# Side-chain substitutions in a minibinder against a MaoC-like domain

An aspartate in a loop set a negative charge beside the methionines and aromatic rings of the site studied here, on a bacterial MaoC-like domain-containing protein. A 68-residue minibinder was mutated against this surface in successive steps, each compared with the best design so far, the current lead. All structures and effects on binding were predicted by computation, and none was measured.

Target sequence: MLKPGQIFETRRLLTQADFNSFAELSGDDNPIHVDPIFAATTHFGGTVSHGMLLYSCLSGAIQQHVPGARQLSHDMMFPTGTLAGEEIIVRMTVAEVDTEAREALLDVATIRPNGAAGLQGQTRIKLAEDKP

Starting binder sequence: SEFYDNGNIRVKILLDEKDGKRIATGFVFDHKNRLLEKYIVSGDTVFEALVKLESRFADALRKYMFII

A model of the two together, with the target as the first chain:
Amino acid sequence: MLKPGQIFETRRLLTQADFNSFAELSGDDNPIHVDPIFAATTHFGGTVSHGMLLYSCLSGAIQQHVPGARQLSHDMMFPTGTLAGEEIIVRMTVAEVDTEAREALLDVATIRPNGAAGLQGQTRIKLAEDKP
Amino acid sequence: SEFYDNGNIRVKILLDEKDGKRIATGFVFDHKNRLLEKYIVSGDTVFEALVKLESRFADALRKYMFII
Repeated sequence: MLKPGQIFETRRLLTQADFNSFAELSGDDNPIHVDPIFAATTHFGGTVSHGMLLYSCLSGAIQQHVPGARQLSHDMMFPTGTLAGEEIIVRMTVAEVDTEAREALLDVATIRPNGAAGLQGQTRIKLAEDKP
Repeated sequence: SEFYDNGNIRVKILLDEKDGKRIATGFVFDHKNRLLEKYIVSGDTVFEALVKLESRFADALRKYMFII
């Protein structure tokens, strides 16, 4: 049972291979994601993750920690770029629980090794009904 | 900038299910919370739908010159 203030964390290493695979799947092959030589010339200093790849890490963490939950909405920003080779923390904090609606509001972030957020926002989920 | 050198963006995604399909509605807002784009995509899974949103999101970023 979820309670306000409860925190869940999952660690994920993000690699250039992950960025390349996501670019192929999504069609978003902007050189900032997939060309290390190009990206090294930018203020990022290296390739950075797609925003939606970071979201996929969040989505996986929700399934891991709140199995059976259905994701209803996300409202998010991408304050900094997440570099290839960084191990991130996917953090979810239960902000609100509505037991009658079977919904929870999660404060969510992906946190880079330097402490900055790569993704930050809120996710609303529908909790699974009690079992069969 | 607070989010990116070229400015701040915010995205909102609404997820729904209809006839066994996962429907994702994506909204892109600028740094003043003005709606720039709205996309509706579908897939057999949530991930498939969101991969399609990333393609549309990339097009929006090029159009409005945001990075990432």

In the starting model, binder Val11, Ile13 and Leu15 formed backbone hydrogen bonds along a target strand, at Met76, His74 and Leu72. The binder's helix lay against target Phe22, Leu25, Ser26 and the aspartate, Asp28.

## Glutamine in place of Phe47, histidine in place of Ser55

Between this variant and the starting design, the predicted advantage in binding went to the variant, which became the current lead. Phe47 had rested against target Phe22, Leu25 and Ser56, whereas glutamine only grazed target Gln63. Ser55 had scarcely reached target Ser26, but histidine hydrogen-bonded to that residue's backbone and lay against target Gly27. Binder Arg62 also gained a salt bridge to target Asp28. These additions may have outweighed the lost contacts, although neither mutation was tested alone.

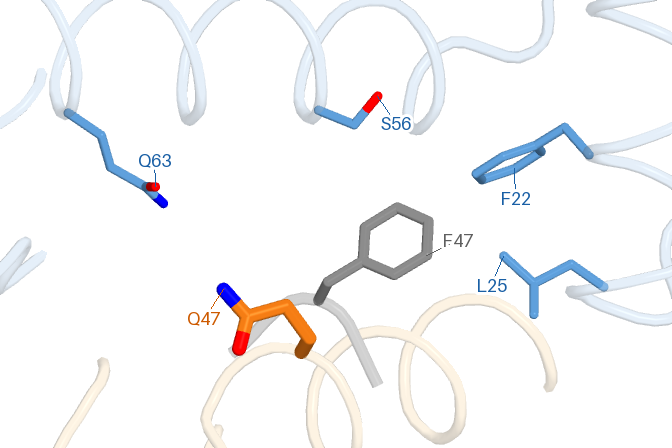
Glutamine (orange) in place of Phe47 (gray), with target Phe22, Leu25, Ser56 and Gln63 in blue. The close-ups each come from a single predicted structure, whose polar contacts are dashed; the discussion ignores those that don't recur across predictions.

## Asparagine in place of Phe66

With this mutation, the modelled complex seemed more loosely bound, and Phe66 was kept. Neither side chain touched the target consistently, so the contacts left the decline unexplained.

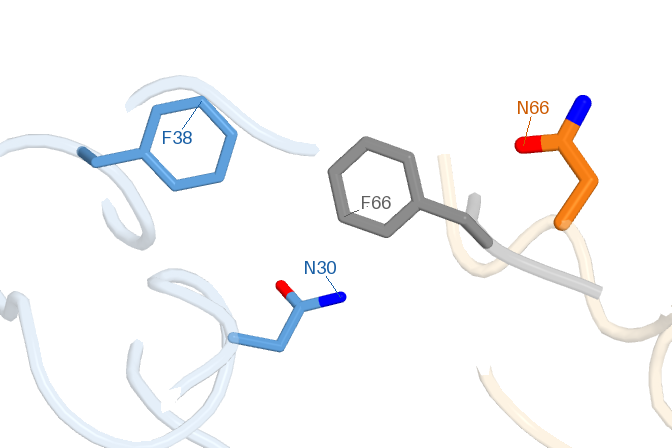
Asparagine in place of Phe66, with target Asn30 and Phe38.

## Tyrosine in place of Arg10

In this variant, interaction with the target was predicted to be disfavoured. Both side chains lay against target Asp75 and Met77, but arginine's salt bridge to the aspartate gave way to a hydrogen bond. A neutral hydroxyl probably complemented the carboxylate less well than a positive charge, and Arg10 stayed.

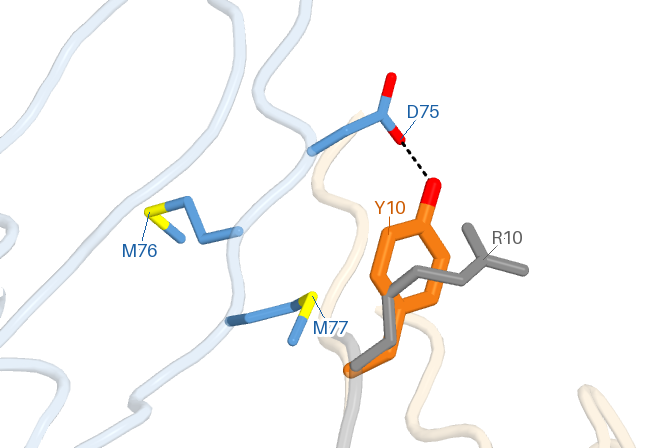
Tyrosine in place of Arg10, with target Asp75, Met76 and Met77.

## Lysine in place of Ala58

I read this step as a loss for predicted binding. Lysine preserved alanine's contact with target Asp28 and hydrogen-bonded to the backbone of target Gly27, but the binder shifted and its Arg62 salt bridge disappeared. The rearrangement may have cost more than the new bond supplied, and alanine was retained.

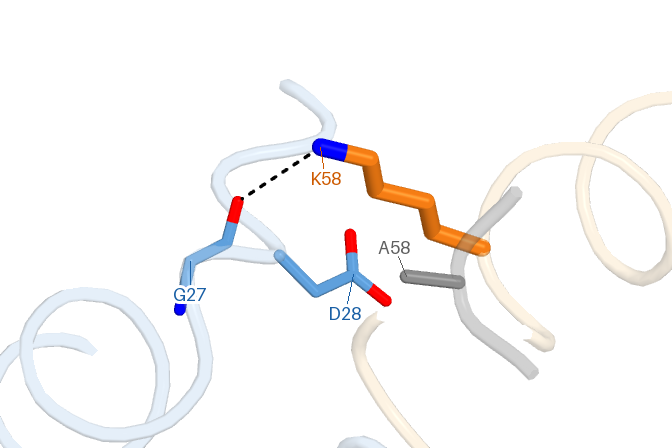
Lysine in place of Ala58, with target Gly27 and Asp28.

## Lysine in place of Ile13, leucine in place of Ile68

When this pair was introduced, the computed verdict for binding was severe impairment, and it was discarded. The variant could not be placed reliably on the target. In the current lead, Ile13 nestled among target Met52, His74 and Met76, while Ile68 had no stable contact. Burying a charge at position 13 was therefore the likelier cause, though unproven.

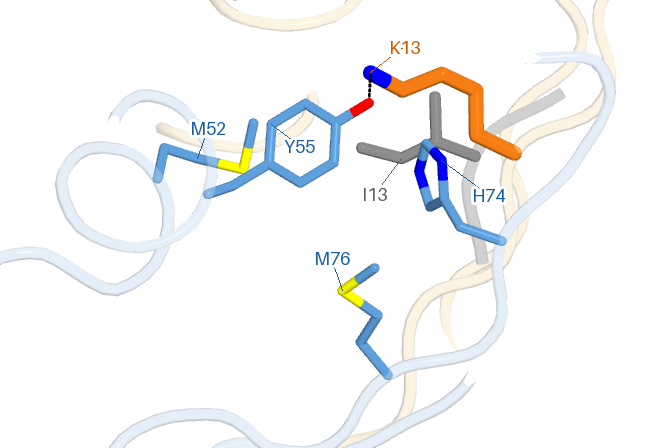
Lysine in place of Ile13, with target Met52, Tyr55, His74 and Met76.

## Tryptophan in place of Gly7, serine in place of Ile13

Against this variant, the current lead held a large advantage in predicted binding. Again no dependable arrangement of the complex emerged. Small, polar serine may have left isoleucine's hydrophobic niche unfilled, or tryptophan may have crowded a loop where glycine had just brushed target Met77, Phe78 and Pro79.

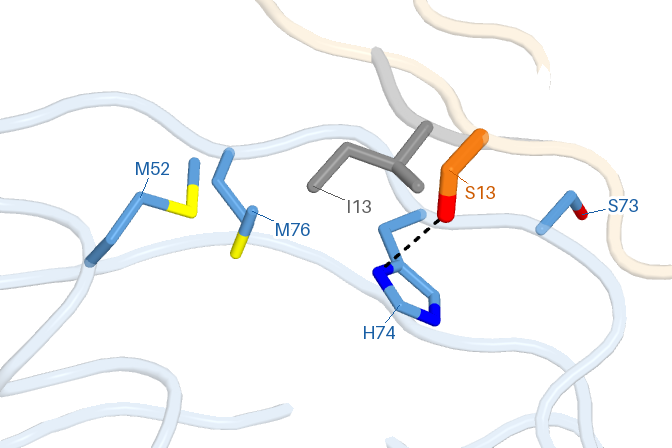
Serine in place of Ile13, with target Met52, Ser73, His74 and Met76.

## Valine in place of Ile9, glutamate in place of Arg62

With these mutations, the modelled complex appeared less tightly bound, and neither was kept. Position 9 remained marginal to the interface. Glutamate exchanged arginine's salt bridge to target Asp28 for a glancing contact with target Asn30, and the binder moved. Charge reversal near the aspartate plausibly contributed, but its effect was not isolated.

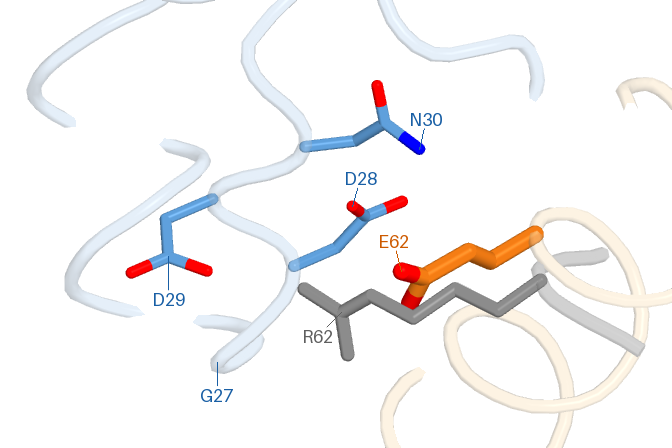
Glutamate in place of Arg62, with target Gly27, Asp28, Asp29 and Asn30.

## Valine in place of Asn6, asparagine in place of Lys12

Under this pair, interaction was expected to be disfavoured, and the current lead stood. Valine lost the light contacts of Asn6 with target Phe44 and Phe78. The new Asn12 hydrogen-bonded to the backbone of target His74, which lysine had only skimmed. The binder shifted, but the contacts offered no clear cause for the decline.

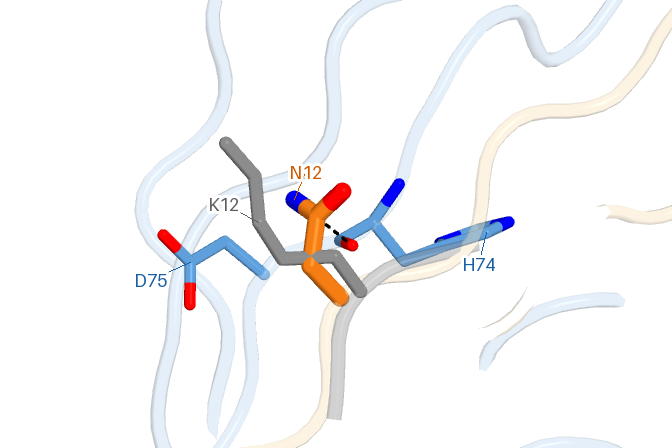
Asparagine in place of Lys12, with target His74 and Asp75.

## Histidine in place of Glu54, tyrosine in place of Ala58

I judged this pair about neutral for predicted binding, and it was not carried forward. Histidine replaced a like-charge approach to target Asp28 with a hydrogen bond, while tyrosine touched that aspartate as alanine had. The binder shifted, however, losing its Arg62 salt bridge and the contact of its Ile13 with target Met52. Gains and losses may have cancelled.

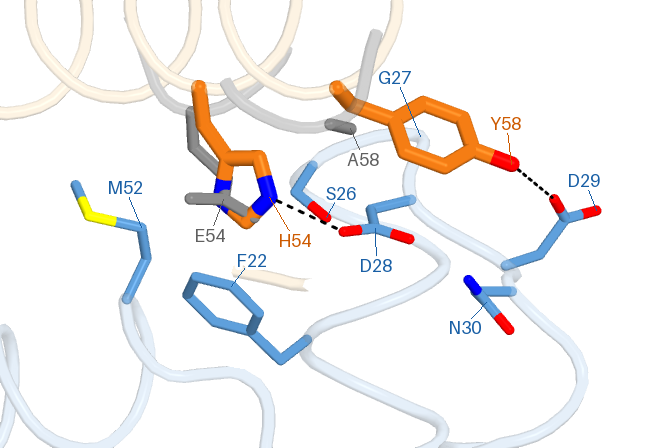
Histidine in place of Glu54 and tyrosine in place of Ala58, with target residues including Phe22, Ser26, Asp28 and Met52.

## Glutamine in place of Glu54

Once glutamine was introduced, the computed verdict for binding was essentially no change, and Glu54 remained. The amide kept glutamate's packing against target Phe22, Ser26 and Met52 and hydrogen-bonded to target Asp28. Any relief of repulsion was perhaps offset by losing the binder's Arg62 salt bridge.

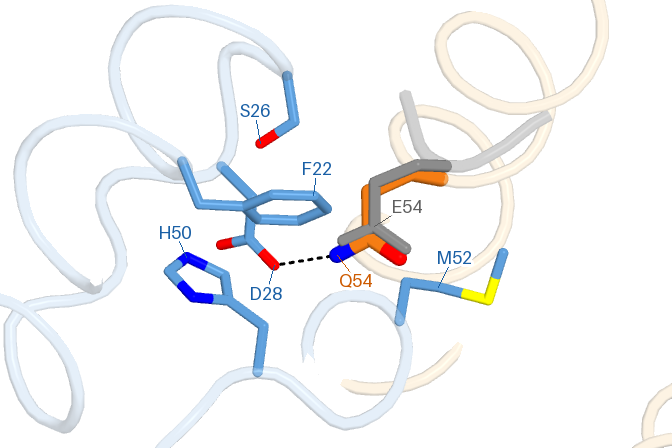
Glutamine in place of Glu54, with target Phe22, Ser26, Asp28, His50 and Met52.

## Tyrosine in place of Val11, threonine in place of Leu14

Between this variant and the current lead, predicted binding favoured the lead. Tyrosine maintained valine's backbone bond to target Met76 and its contact with target Phe78, while position 14 stayed peripheral. The binder moved, possibly to accommodate the ring, but the contacts themselves did not explain the result.

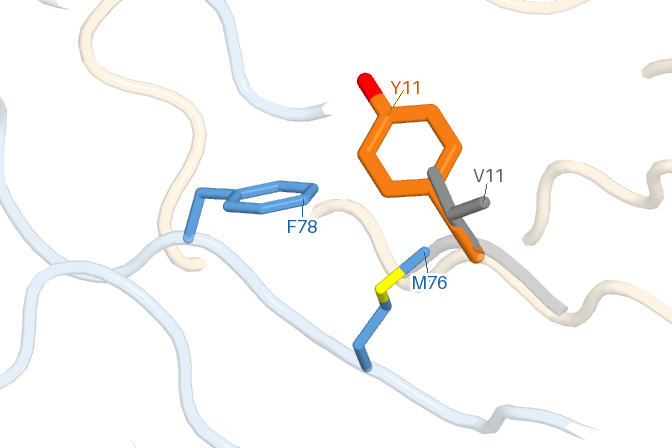
Tyrosine in place of Val11, with target Met76 and Phe78.

## Glutamate in place of Leu61

With this mutation, the modelled complex seemed far more tightly bound, and the variant became the current lead. Leucine had made no lasting contact, whereas glutamate hydrogen-bonded to target Asn30 and His33. Binder Tyr4 also gained a hydrogen bond to target Asn30 and packing against target Ile32. A carboxylate can accept hydrogen bonds from both amide and imidazole groups. This network apparently outweighed both the nearby negative charge of target Asp28 and the loss of the binder's Arg62 salt bridge.

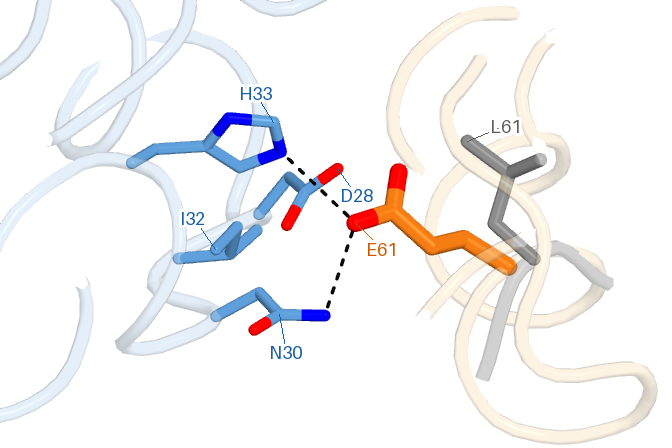
Glutamate in place of Leu61, with target Asp28, Asn30, Ile32 and His33.

## Valine in place of Lys12, isoleucine in place of Phe66

In this variant, interaction was predicted to be largely unaffected, and neither mutation was adopted. Valine settled against target Asp75, which lysine had hardly reached, and isoleucine grazed target Asn30 from a previously detached position. These modest contacts seemed to add little.

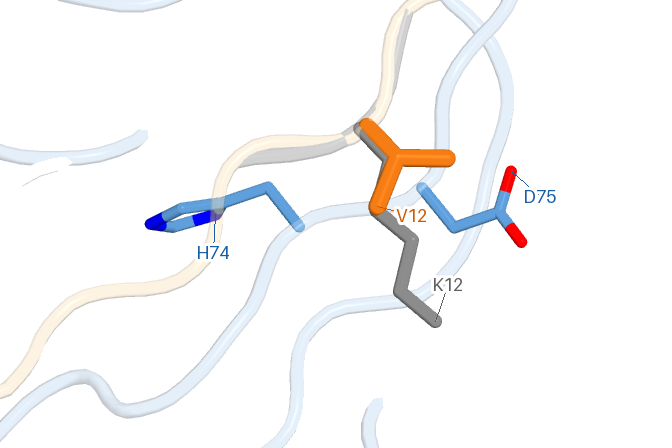
Valine in place of Lys12, with target His74 and Asp75.

## Isoleucine in place of Asn6

I saw this step as inconsequential for predicted binding, and Asn6 stayed. Isoleucine firmed up asparagine's faint contacts with target Phe44 and Thr80, and binder Gly7 gained a backbone hydrogen bond to target Phe78. Why these brought no benefit was unclear.

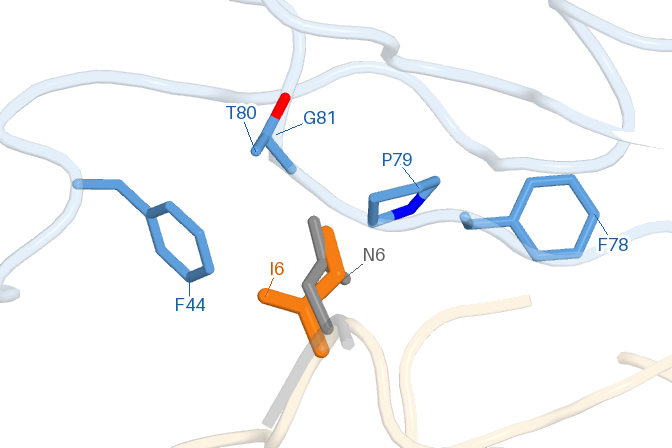
Isoleucine in place of Asn6, with target Phe44, Phe78, Pro79, Thr80 and Gly81.

## Phenylalanine in place of Leu15, leucine in place of Glu61

When both were introduced, the computed verdict for binding was a large impairment, and the current lead stood. Phenylalanine kept the contacts of Leu15 and added packing against target Leu72 and His74. Leucine at 61 lost the hydrogen bonds to target Asn30 and His33, and binder Tyr4 let go of that loop. Given the earlier single mutation at 61, this reversion probably accounted for much of the decline.

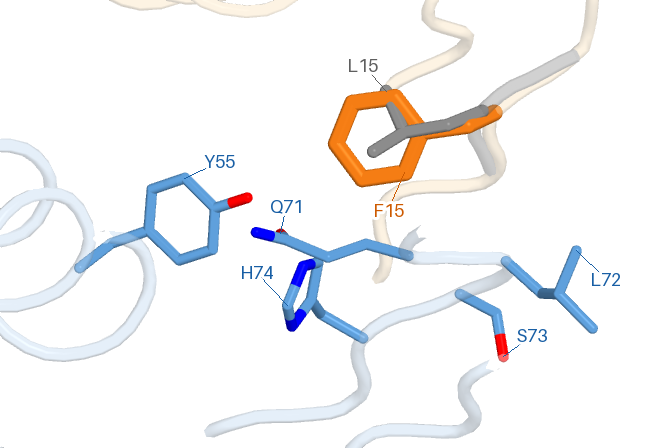
Phenylalanine in place of Leu15, with target Tyr55, Gln71, Leu72, Ser73 and His74.

## Leucine in place of Ile67, tyrosine in place of Ile68

Set against this variant, the current lead kept a wide advantage in predicted binding. In the lead, Ile67 now rested on target Ile32 and Phe44, while Ile68 touched target Met52 and formed a backbone hydrogen bond with target Gly51. Leucine disengaged, and tyrosine moved to target Asn30, Ile32, Phe38 and Thr42. The binder shifted, and its Tyr4 lost target Asn30 and Ile32. The new ring may have displaced it, although the two mutations were not separated.

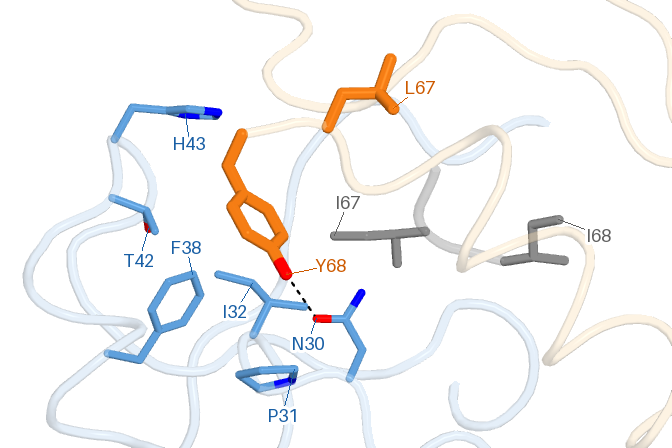
Tyrosine in place of Ile68 and leucine in place of Ile67, with the old binder superimposed on the new pose near target Asn30, Ile32, Phe38 and Thr42.

## Leucine in place of Tyr4, valine in place of Lys12

With this pair, the modelled complex seemed about as tightly bound, and the current lead was retained. Leucine gave up tyrosine's contacts with target Asn30, Ile32 and Phe44, while valine again met target Asp75. Because valine had already appeared in a neutral pair, the result suggested that the Tyr4 contacts were dispensable.

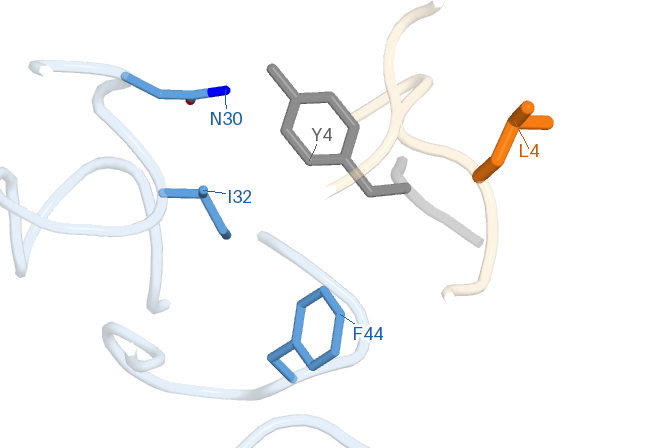
Leucine in place of Tyr4, with target Asn30, Ile32 and Phe44.

## The resulting design

The best design carried glutamine in place of Phe47, histidine in place of Ser55 and glutamate in place of Leu61. Its interface was modelled with confidence, and it ranked far above the start in predicted binding.

Final binder sequence: SEFYDNGNIRVKILLDEKDGKRIATGFVFDHKNRLLEKYIVSGDTVQEALVKLEHRFADAERKYMFII

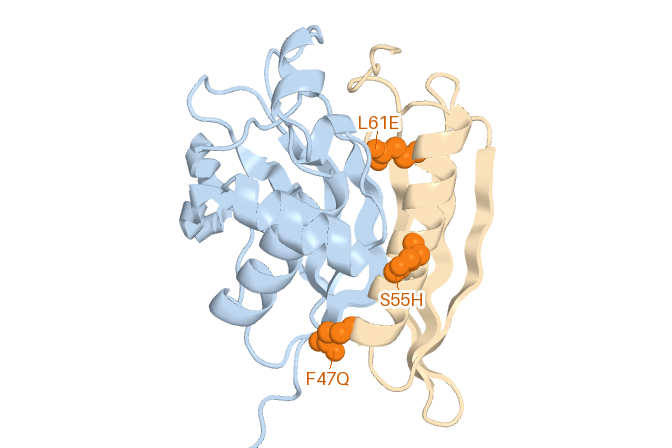
The whole final complex, with the target pale blue, the binder pale orange and the side chains that differ from the start as orange spheres.

The predictions favoured a binder that paired with the target's strand while offering polar groups to the loop around target Asp28. On the binder's strand, this meant positive Arg10 opposite target Asp75 and hydrophobic Ile13 against target Met52, Tyr55, His74 and Met76, flanked by the backbone bonds of binder Val11 and Leu15. On its helix, the clearest preference was for Glu61 as a hydrogen-bond partner of target Asn30 and His33. Binder His55 bonded to the backbone of target Ser26, though its separate worth was unknown, and binder position 54 accepted glutamate or glutamine. At the binder's tail, isoleucines 67 and 68 covered target Ile32, Phe44 and Met52.

The predictions argued against tyrosine at binder position 10, lysine at 58, leucine at 61 and asparagine at 66. On the less direct evidence of paired mutations, they also disfavoured a polar or charged residue at 13, an acid at 62 and replacement of both terminal isoleucines.